Designing a minibinder for a putative repeat protein of the TIGR03833 family

The target sequence, which may be one domain of this protein: MIISFDMIFFDYIKTIINLLKPSMKGVKYMSTIPRNQIRVGQRVRIVLKADQRTGKLTEGIVKDLLTKSSTHPHGIKVRLENGQVGRVQELVDETNN

The starting binder, 89 residues long: MNLVELLVKSFKRLYGDKVEIEKKEYEDDDGDKYYFYEVRISDDLEEEFLILNLLLRKLAKIKPGKIGVVVKDKDEDGYYIIEVVVLKQ

Folding the sequences together gives this model.
């Protein structure tokens, strides 16, 4: 039988899945925050483009949602009330009316 | 074929029509260009969904800044959704 790279890779993935499956119960997954969880007037923490290497967060109040898609892998782009622009990493205080 | 594509296609091969893959190319609002994969996984495959997310995140760590992973809430049709982007050079 001739074994190709694709067959080796597939068998490896199958083995990994079977090995890990019992330990996945209750595991949390992490993701960027989707657009539908962000509201104008909400306090958020963003990463500015200039701060992408450091990961430094800037806190502010959302004025505009600039990303039109429901999600973005680097976060939803917003403009804060002070004019700063960046991608949402965290929500602050989600209980406001 | 990139490793993200090999990985998601391996899940499609294992689980058949319980996994759906859509591939697109897009440009974000900063002008960066990506291959985009939307992977829909039936909710009776919860552990497999978590494993796919874990493996994609490990790939993202190996290629920092080039792979991004978004997990969405299960849709009303009973599918988990993972969106994966691979930055084009």
């Amino acid at each position: 039988m001739i074994i190709s790279f694709d067959m080796i890779f597939f068998d490896y993935i199958k083995t990994i899945i079977n090995l890990l499956k019992p330990s996945m119960k209750g595991v949390k997954y992490m993701s960027t925050i989707p657009r539908n969880q962000i509201r104008v007037g909400q306090r958020v923490r963003i990463v500015l483009k200039a701060d992408q290497r450091t990961g430094k967060l800037t806190e502010g109040i959302v004025k505009d949602l600039l990303t039109k898609s429901s999600t973005h892998p680097h976060g939803i782009k917003v403009r804060l009330e002070n004019g700063q622009v960046g991608r949402v990493q965290e929500l602050v205080d989600e209980t406001n009316n | 074929m990139n490793l993200v594509e090999l990985l998601v296609k391996s899940f499609k091969r294992l689980y058949g029509d319980k996994v759906e893959i859509e591939k697109k190319e897009y440009e974000d609002d900063d002008g960066d260009k990506y291959y985009f994969y939307e992977v829909r996984i039936s909710d009776d495959l919860e552990e497999e969904f978590l494993i796919l997310n874990l493996l994609l995140r490990k790939l993202a760590k190996i290629k920092p800044g080039k792979i991004g992973v978004v997990v969405k809430d299960k849709d009303e049709d009973g599918y988990y959704i993972i969106e994966v982007v691979v930055l084009k050079q």

The site has a hydrophobic side and a more polar one. At the start, the binder's first two helices lie against a helical stretch of the target that includes F9, F10, I13, I17 and L20, and reach its loop residues M24, Y29 and M30. The binder's strands meet target P73 and H74, while binder D28, D29 and D30 form salt bridges around target K77 and R87.

Every structure and every effect on binding described here comes from computation, and none from experiment. Each round makes a replacement in the working design, the best binder so far, and is judged against it.

What does R57->N do in the binder's second helix, where the arginine rests against target M30 and hydrogen-bonds to its backbone? It is expected to help, and N57 enters the working design. Asparagine keeps the same interactions, while binder N53 now meets target M30 and binder P64 meets target L57. A shorter, uncharged side chain may let the surrounding surfaces settle together.

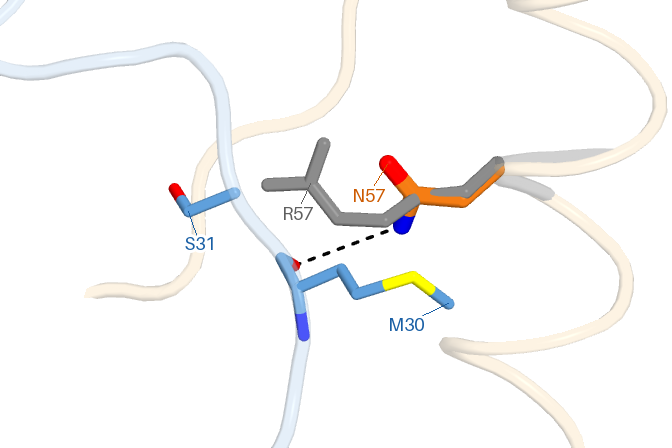
R57->N near target M30 and S31, with the old binder laid onto the new pose, the old side chain in gray, the new one in orange and target residues in blue. In every panel, a dashed line is a polar contact in that particular model; the text follows the consensus of the predictions, so the two can differ.

How does D29->E fare, given that this loop aspartate now has no consistent partner on the target? The predicted effect is positive, and E29 is kept. Glutamate forms a salt bridge with target K77, and binder V70 gains contact with target T71. The extra methylene plausibly brings the negative charge within reach of the lysine.

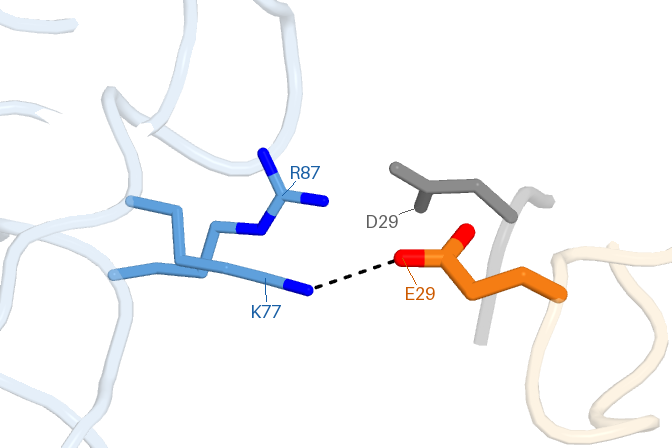
D29->E with target K77 and R87.

What follows from V85->W in the fourth strand, where valine sits against target P73 and H74? Predicted binding is reduced, so V85 stays. Tryptophan touches P73 but not H74. Contacts appear elsewhere with target S31, Q89 and E90, while binder V70 leaves target T71, suggesting that the large ring shifts the fit.

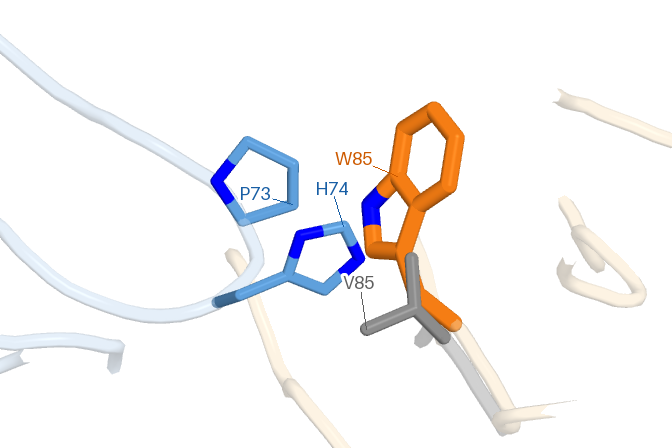
V85->W beside target P73 and H74.

Does V70->A matter, when this third-strand valine touches target T71 and P73? Predicted binding is essentially unchanged, and the working design keeps V70. Alanine holds on to P73 and loses T71, while binder V71 gains contact with target S31. The full bulk of valine seems dispensable here.

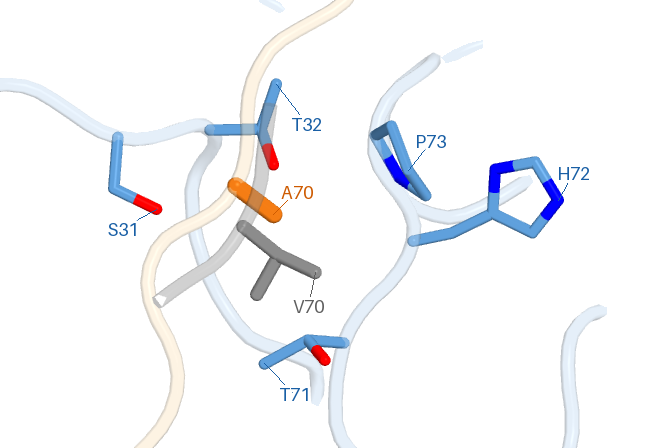
V70->A among target S31, T32, T71, H72 and P73.

What happens with D32->L in the second strand, where aspartate pairs with the charge of target K49? The replacement is expected to hurt and is dropped. Leucine lies against target Q52 but cannot form the salt bridge. A nonpolar contact is probably poor compensation on this polar, positively charged patch.

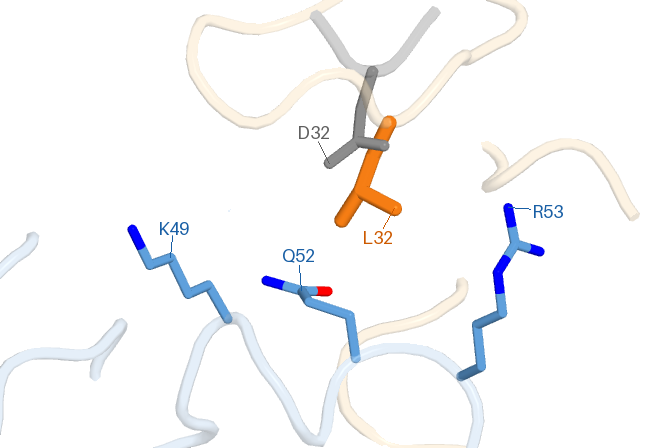
D32->L with target K49, Q52 and R53.

How does the second helix take L50->F, at a leucine that contacts target M24, V27 and Y29? The predicted effect is strongly negative, and L50 remains. Phenylalanine touches target V27, K28 and Y29 but leaves M24, and binder E47 loses target K21. The ring may be too large to sit where leucine does.

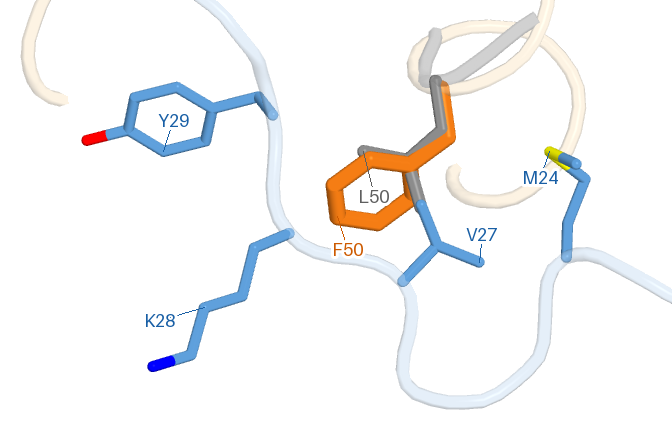
L50->F against target M24, V27, K28 and Y29.

What comes of K88->R, at a loop lysine whose backbone hydrogen-bonds to target R53? It is predicted to diminish binding and is set aside. Arginine makes no lasting contact with the target. Keeping the positive charge is apparently not enough, though the contacts do not show why a backbone interaction should depend on this side chain.

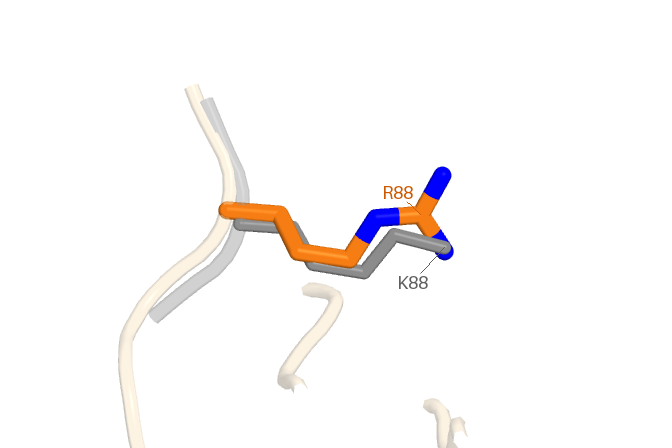
K88->R, with no target residue near enough to draw.

What is the effect of L3->F in the first helix, where leucine only grazes target F9? Little change in binding is predicted, so L3 is retained. Phenylalanine rests against target F5 and F9, while binder L50 loses target V27. The gain and the loss may offset each other, or this end of the interface may contribute little.

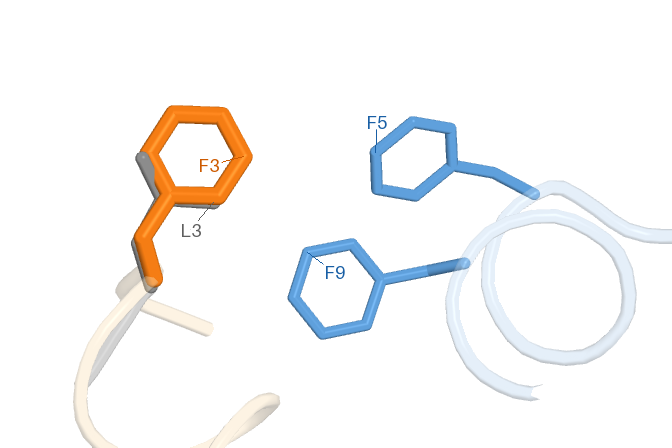
L3->F beside target F5 and F9.

How does I51->F play out in the second helix, where isoleucine nestles among target I17, L20, K21 and M24? Predicted binding is sharply reduced, and I51 stays. The variant cannot be placed reliably on the target, so its contacts are unknown. A likely explanation is that this enclosed spot has no room for an aromatic ring.

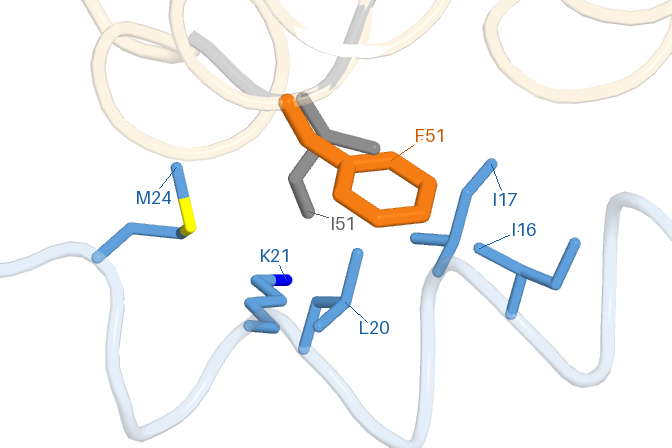
I51->F, with the variant laid onto the earlier design's pose, among target I16, I17, L20, K21 and M24.

What does K66->Q bring to a binder loop where lysine lies against target R53? It is predicted to boost binding, and Q66 joins the working design. Glutamine preserves the contact and adds a hydrogen bond to the backbone of R53. That bond may account for the benefit, as may the removal of a positive charge next to an arginine.

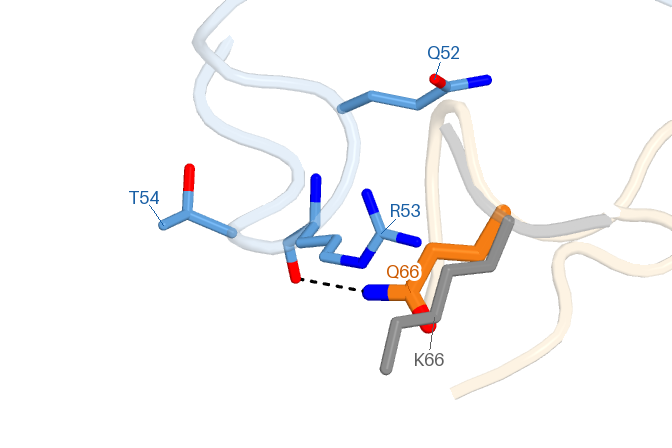
Q66 from K66->Q, near target Q52, R53 and T54.

What about N57->A, now that asparagine touches target M30 and hydrogen-bonds to its backbone? The predicted effect is neutral, and N57 is carried on. Alanine still touches M30 but lacks the hydrogen bond. This suggests that the earlier gain at this position owes more to removing arginine's bulk or charge than to anything specific to asparagine.

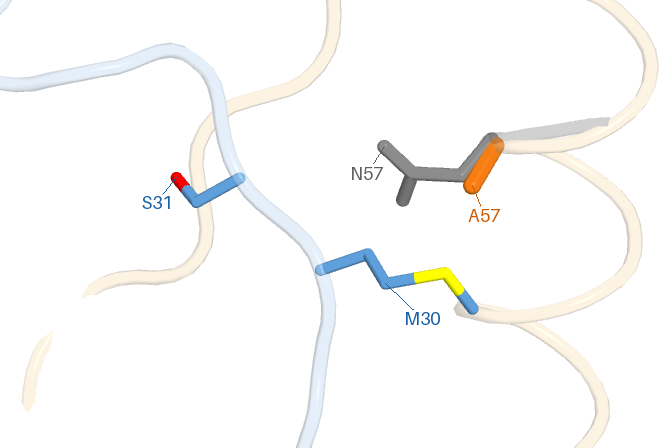
N57->A next to target M30 and S31.

Does R13->K make a difference in the first helix, where arginine leans on target F10? Binding is expected to stay about the same, and R13 remains. Lysine leans on F10 too. Either residue offers a long hydrocarbon stem, which may be all this aromatic ring needs.

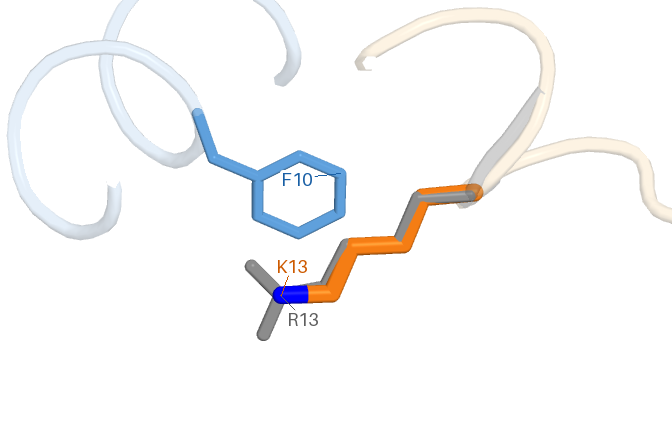
R13->K against target F10.

What results from L14->F, one position along, where leucine contacts target F10 and K14? It is expected to hurt considerably and is discarded. Phenylalanine keeps those partners and also reaches target I13 and I17. Across the interface, however, binder D28 and D30 lose their salt bridges with target K49, and D30 pairs with target K77. The added bulk may shift the whole binder, so more local contact need not mean a better fit.

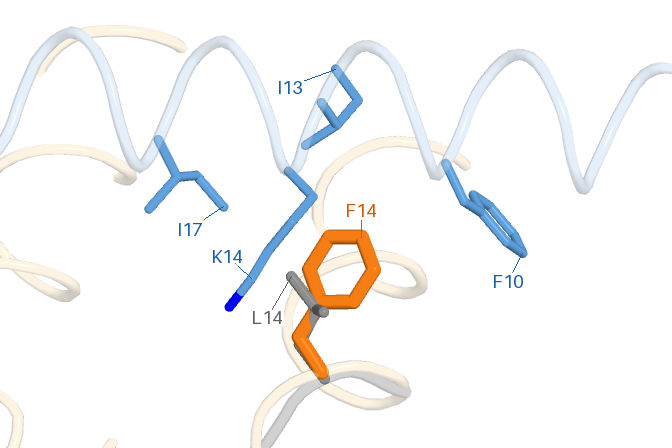
L14->F among target F10, I13, K14 and I17.

How does L7->V turn out, at a first-helix leucine that touches target I13? Predicted binding holds roughly level, and L7 is kept. Valine touches target F9 instead. Binder L3 also meets F9 and binder E29 regains its salt bridge with target K77, while binder S10 and L55 lose target F10 and I16, respectively. These exchanges appear to balance.

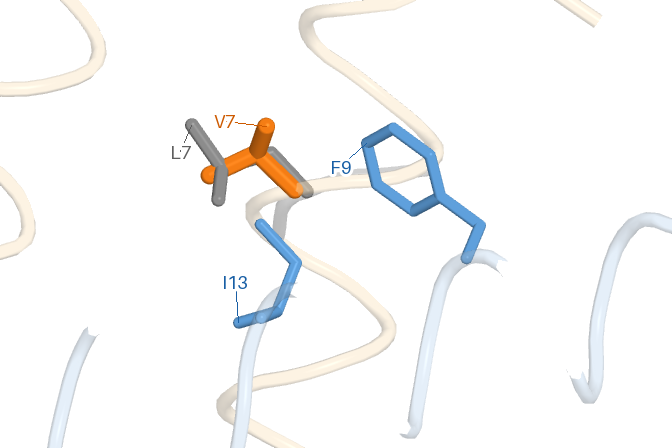
L7->V with target F9 and I13.

What does V85->P do at the strand position facing target P73 and H74? It is predicted to diminish binding greatly, so valine stays. Proline only brushes H74. Binder Y26 loses its hydrogen bond to that histidine, and binder D28 and D30 give up contacts with target K49 while pairing with target R87 and K77. Proline lacks a backbone amide hydrogen and may distort the sheet that positions these residues.

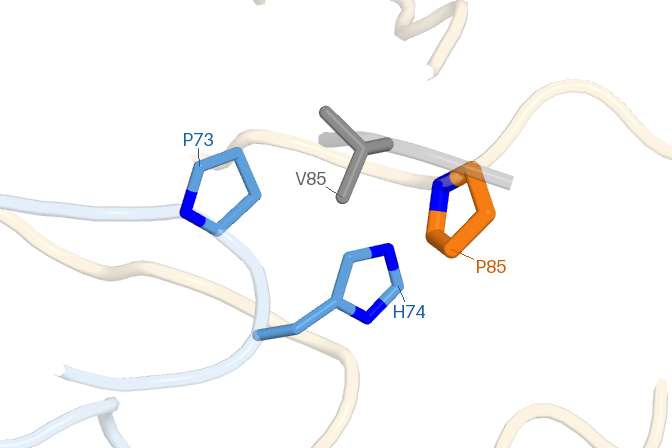
V85->P beside target P73 and H74.

What is the outcome of L54->N in the second helix, where leucine makes only glancing contact with target L20 and M30? The predicted effect is negative, and L54 is retained. Asparagine keeps just a faint touch on M30. The contacts explain little, but a polar group may be costly in these hydrophobic surroundings, and asparagine favors helices less than leucine does.

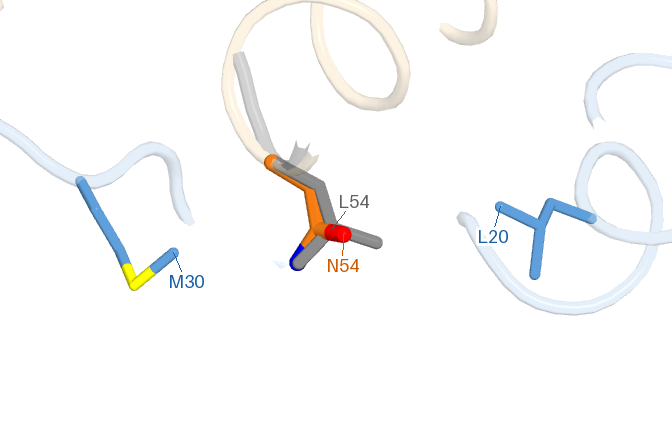
L54->N near target L20 and M30.

How does P64->I fare in a loop where proline rests on target G55 and L57? Predicted binding is improved, and I64 becomes part of the working design. Isoleucine keeps G55 and trades L57 for target Q89, although binder K88 loses its backbone hydrogen bond to target R53. A larger hydrophobic side chain on a less constrained backbone may follow this surface more closely.

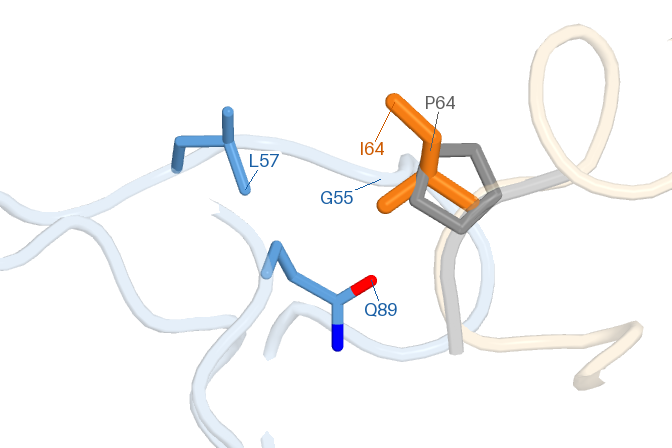
P64->I with target G55, L57 and Q89.

What happens with L54->P, when this helical leucine now just skims target L20? The replacement is expected to hurt badly and is not adopted. No dependable bound arrangement emerges. Proline probably disrupts the second helix, which presents I51 and other binder residues to the target.

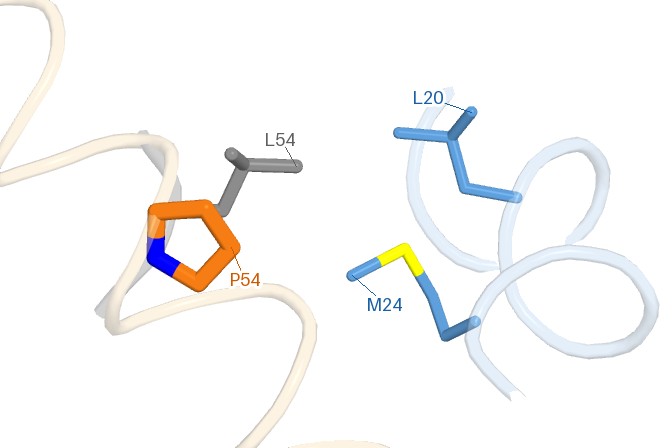
L54->P near target L20 and M24.

What does L50->A change, with leucine currently touching target M24 and Y29? Predicted binding is about the same, and L50 stays. Alanine keeps M24 and loses Y29, while binder L54 gains target M24 and binder L7 gains target F9. Set beside the phenylalanine round, this suggests that position 50 tolerates losing bulk far more readily than gaining it.

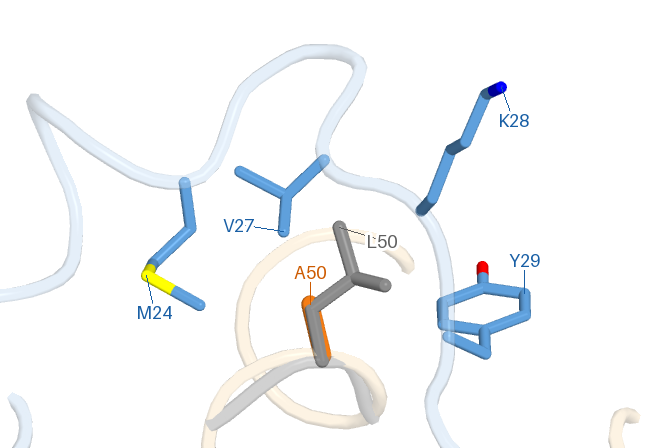
L50->A against target M24, V27, K28 and Y29.

The best design overall carries D29->E + R57->N + P64->I + K66->Q. It is predicted to bind far better than the starting binder, and its interface is modelled with confidence.

Its sequence: MNLVELLVKSFKRLYGDKVEIEKKEYEDEDGDKYYFYEVRISDDLEEEFLILNLLLNKLAKIKIGQIGVVVKDKDEDGYYIIEVVVLKQ

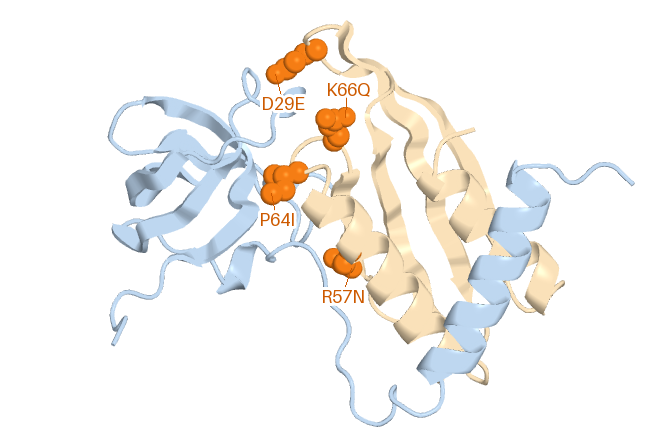
The whole final complex, with the target in pale blue, the binder in pale orange and the side chains that differ from the start as orange spheres.

The predictions favor a binder that covers the target's hydrophobic helical face with mostly aliphatic side chains of moderate size. Binder L6, L7, F11 and L14 line the target from F5 to I17, and binder I51 sits among target I17, L20, K21 and M24. Leucine suits binder position 14, isoleucine suits 51, and either leucine or alanine serves at 50. Leucine at 54 is worth keeping despite its slight contact, as is the compact valine at 85 against target P73 and H74.

Around this core, the predictions favor a small, neutral residue at binder position 57 beside target M30, isoleucine at 64 against target G55 and Q89, and glutamine at 66 by target R53. They also favor acidic residues facing the target's basic patch, where binder D28, D30 and D32 end up paired with target K49. Glutamate is preferred to aspartate at binder position 29, although its salt bridge with target K77 comes and goes and is absent from the final model.

The binder replacements to avoid, by these predictions, are phenylalanine at 14, 50 or 51, tryptophan at 85, proline at 54 or 85, asparagine at 54, leucine in place of the charge at 32, and arginine at 88.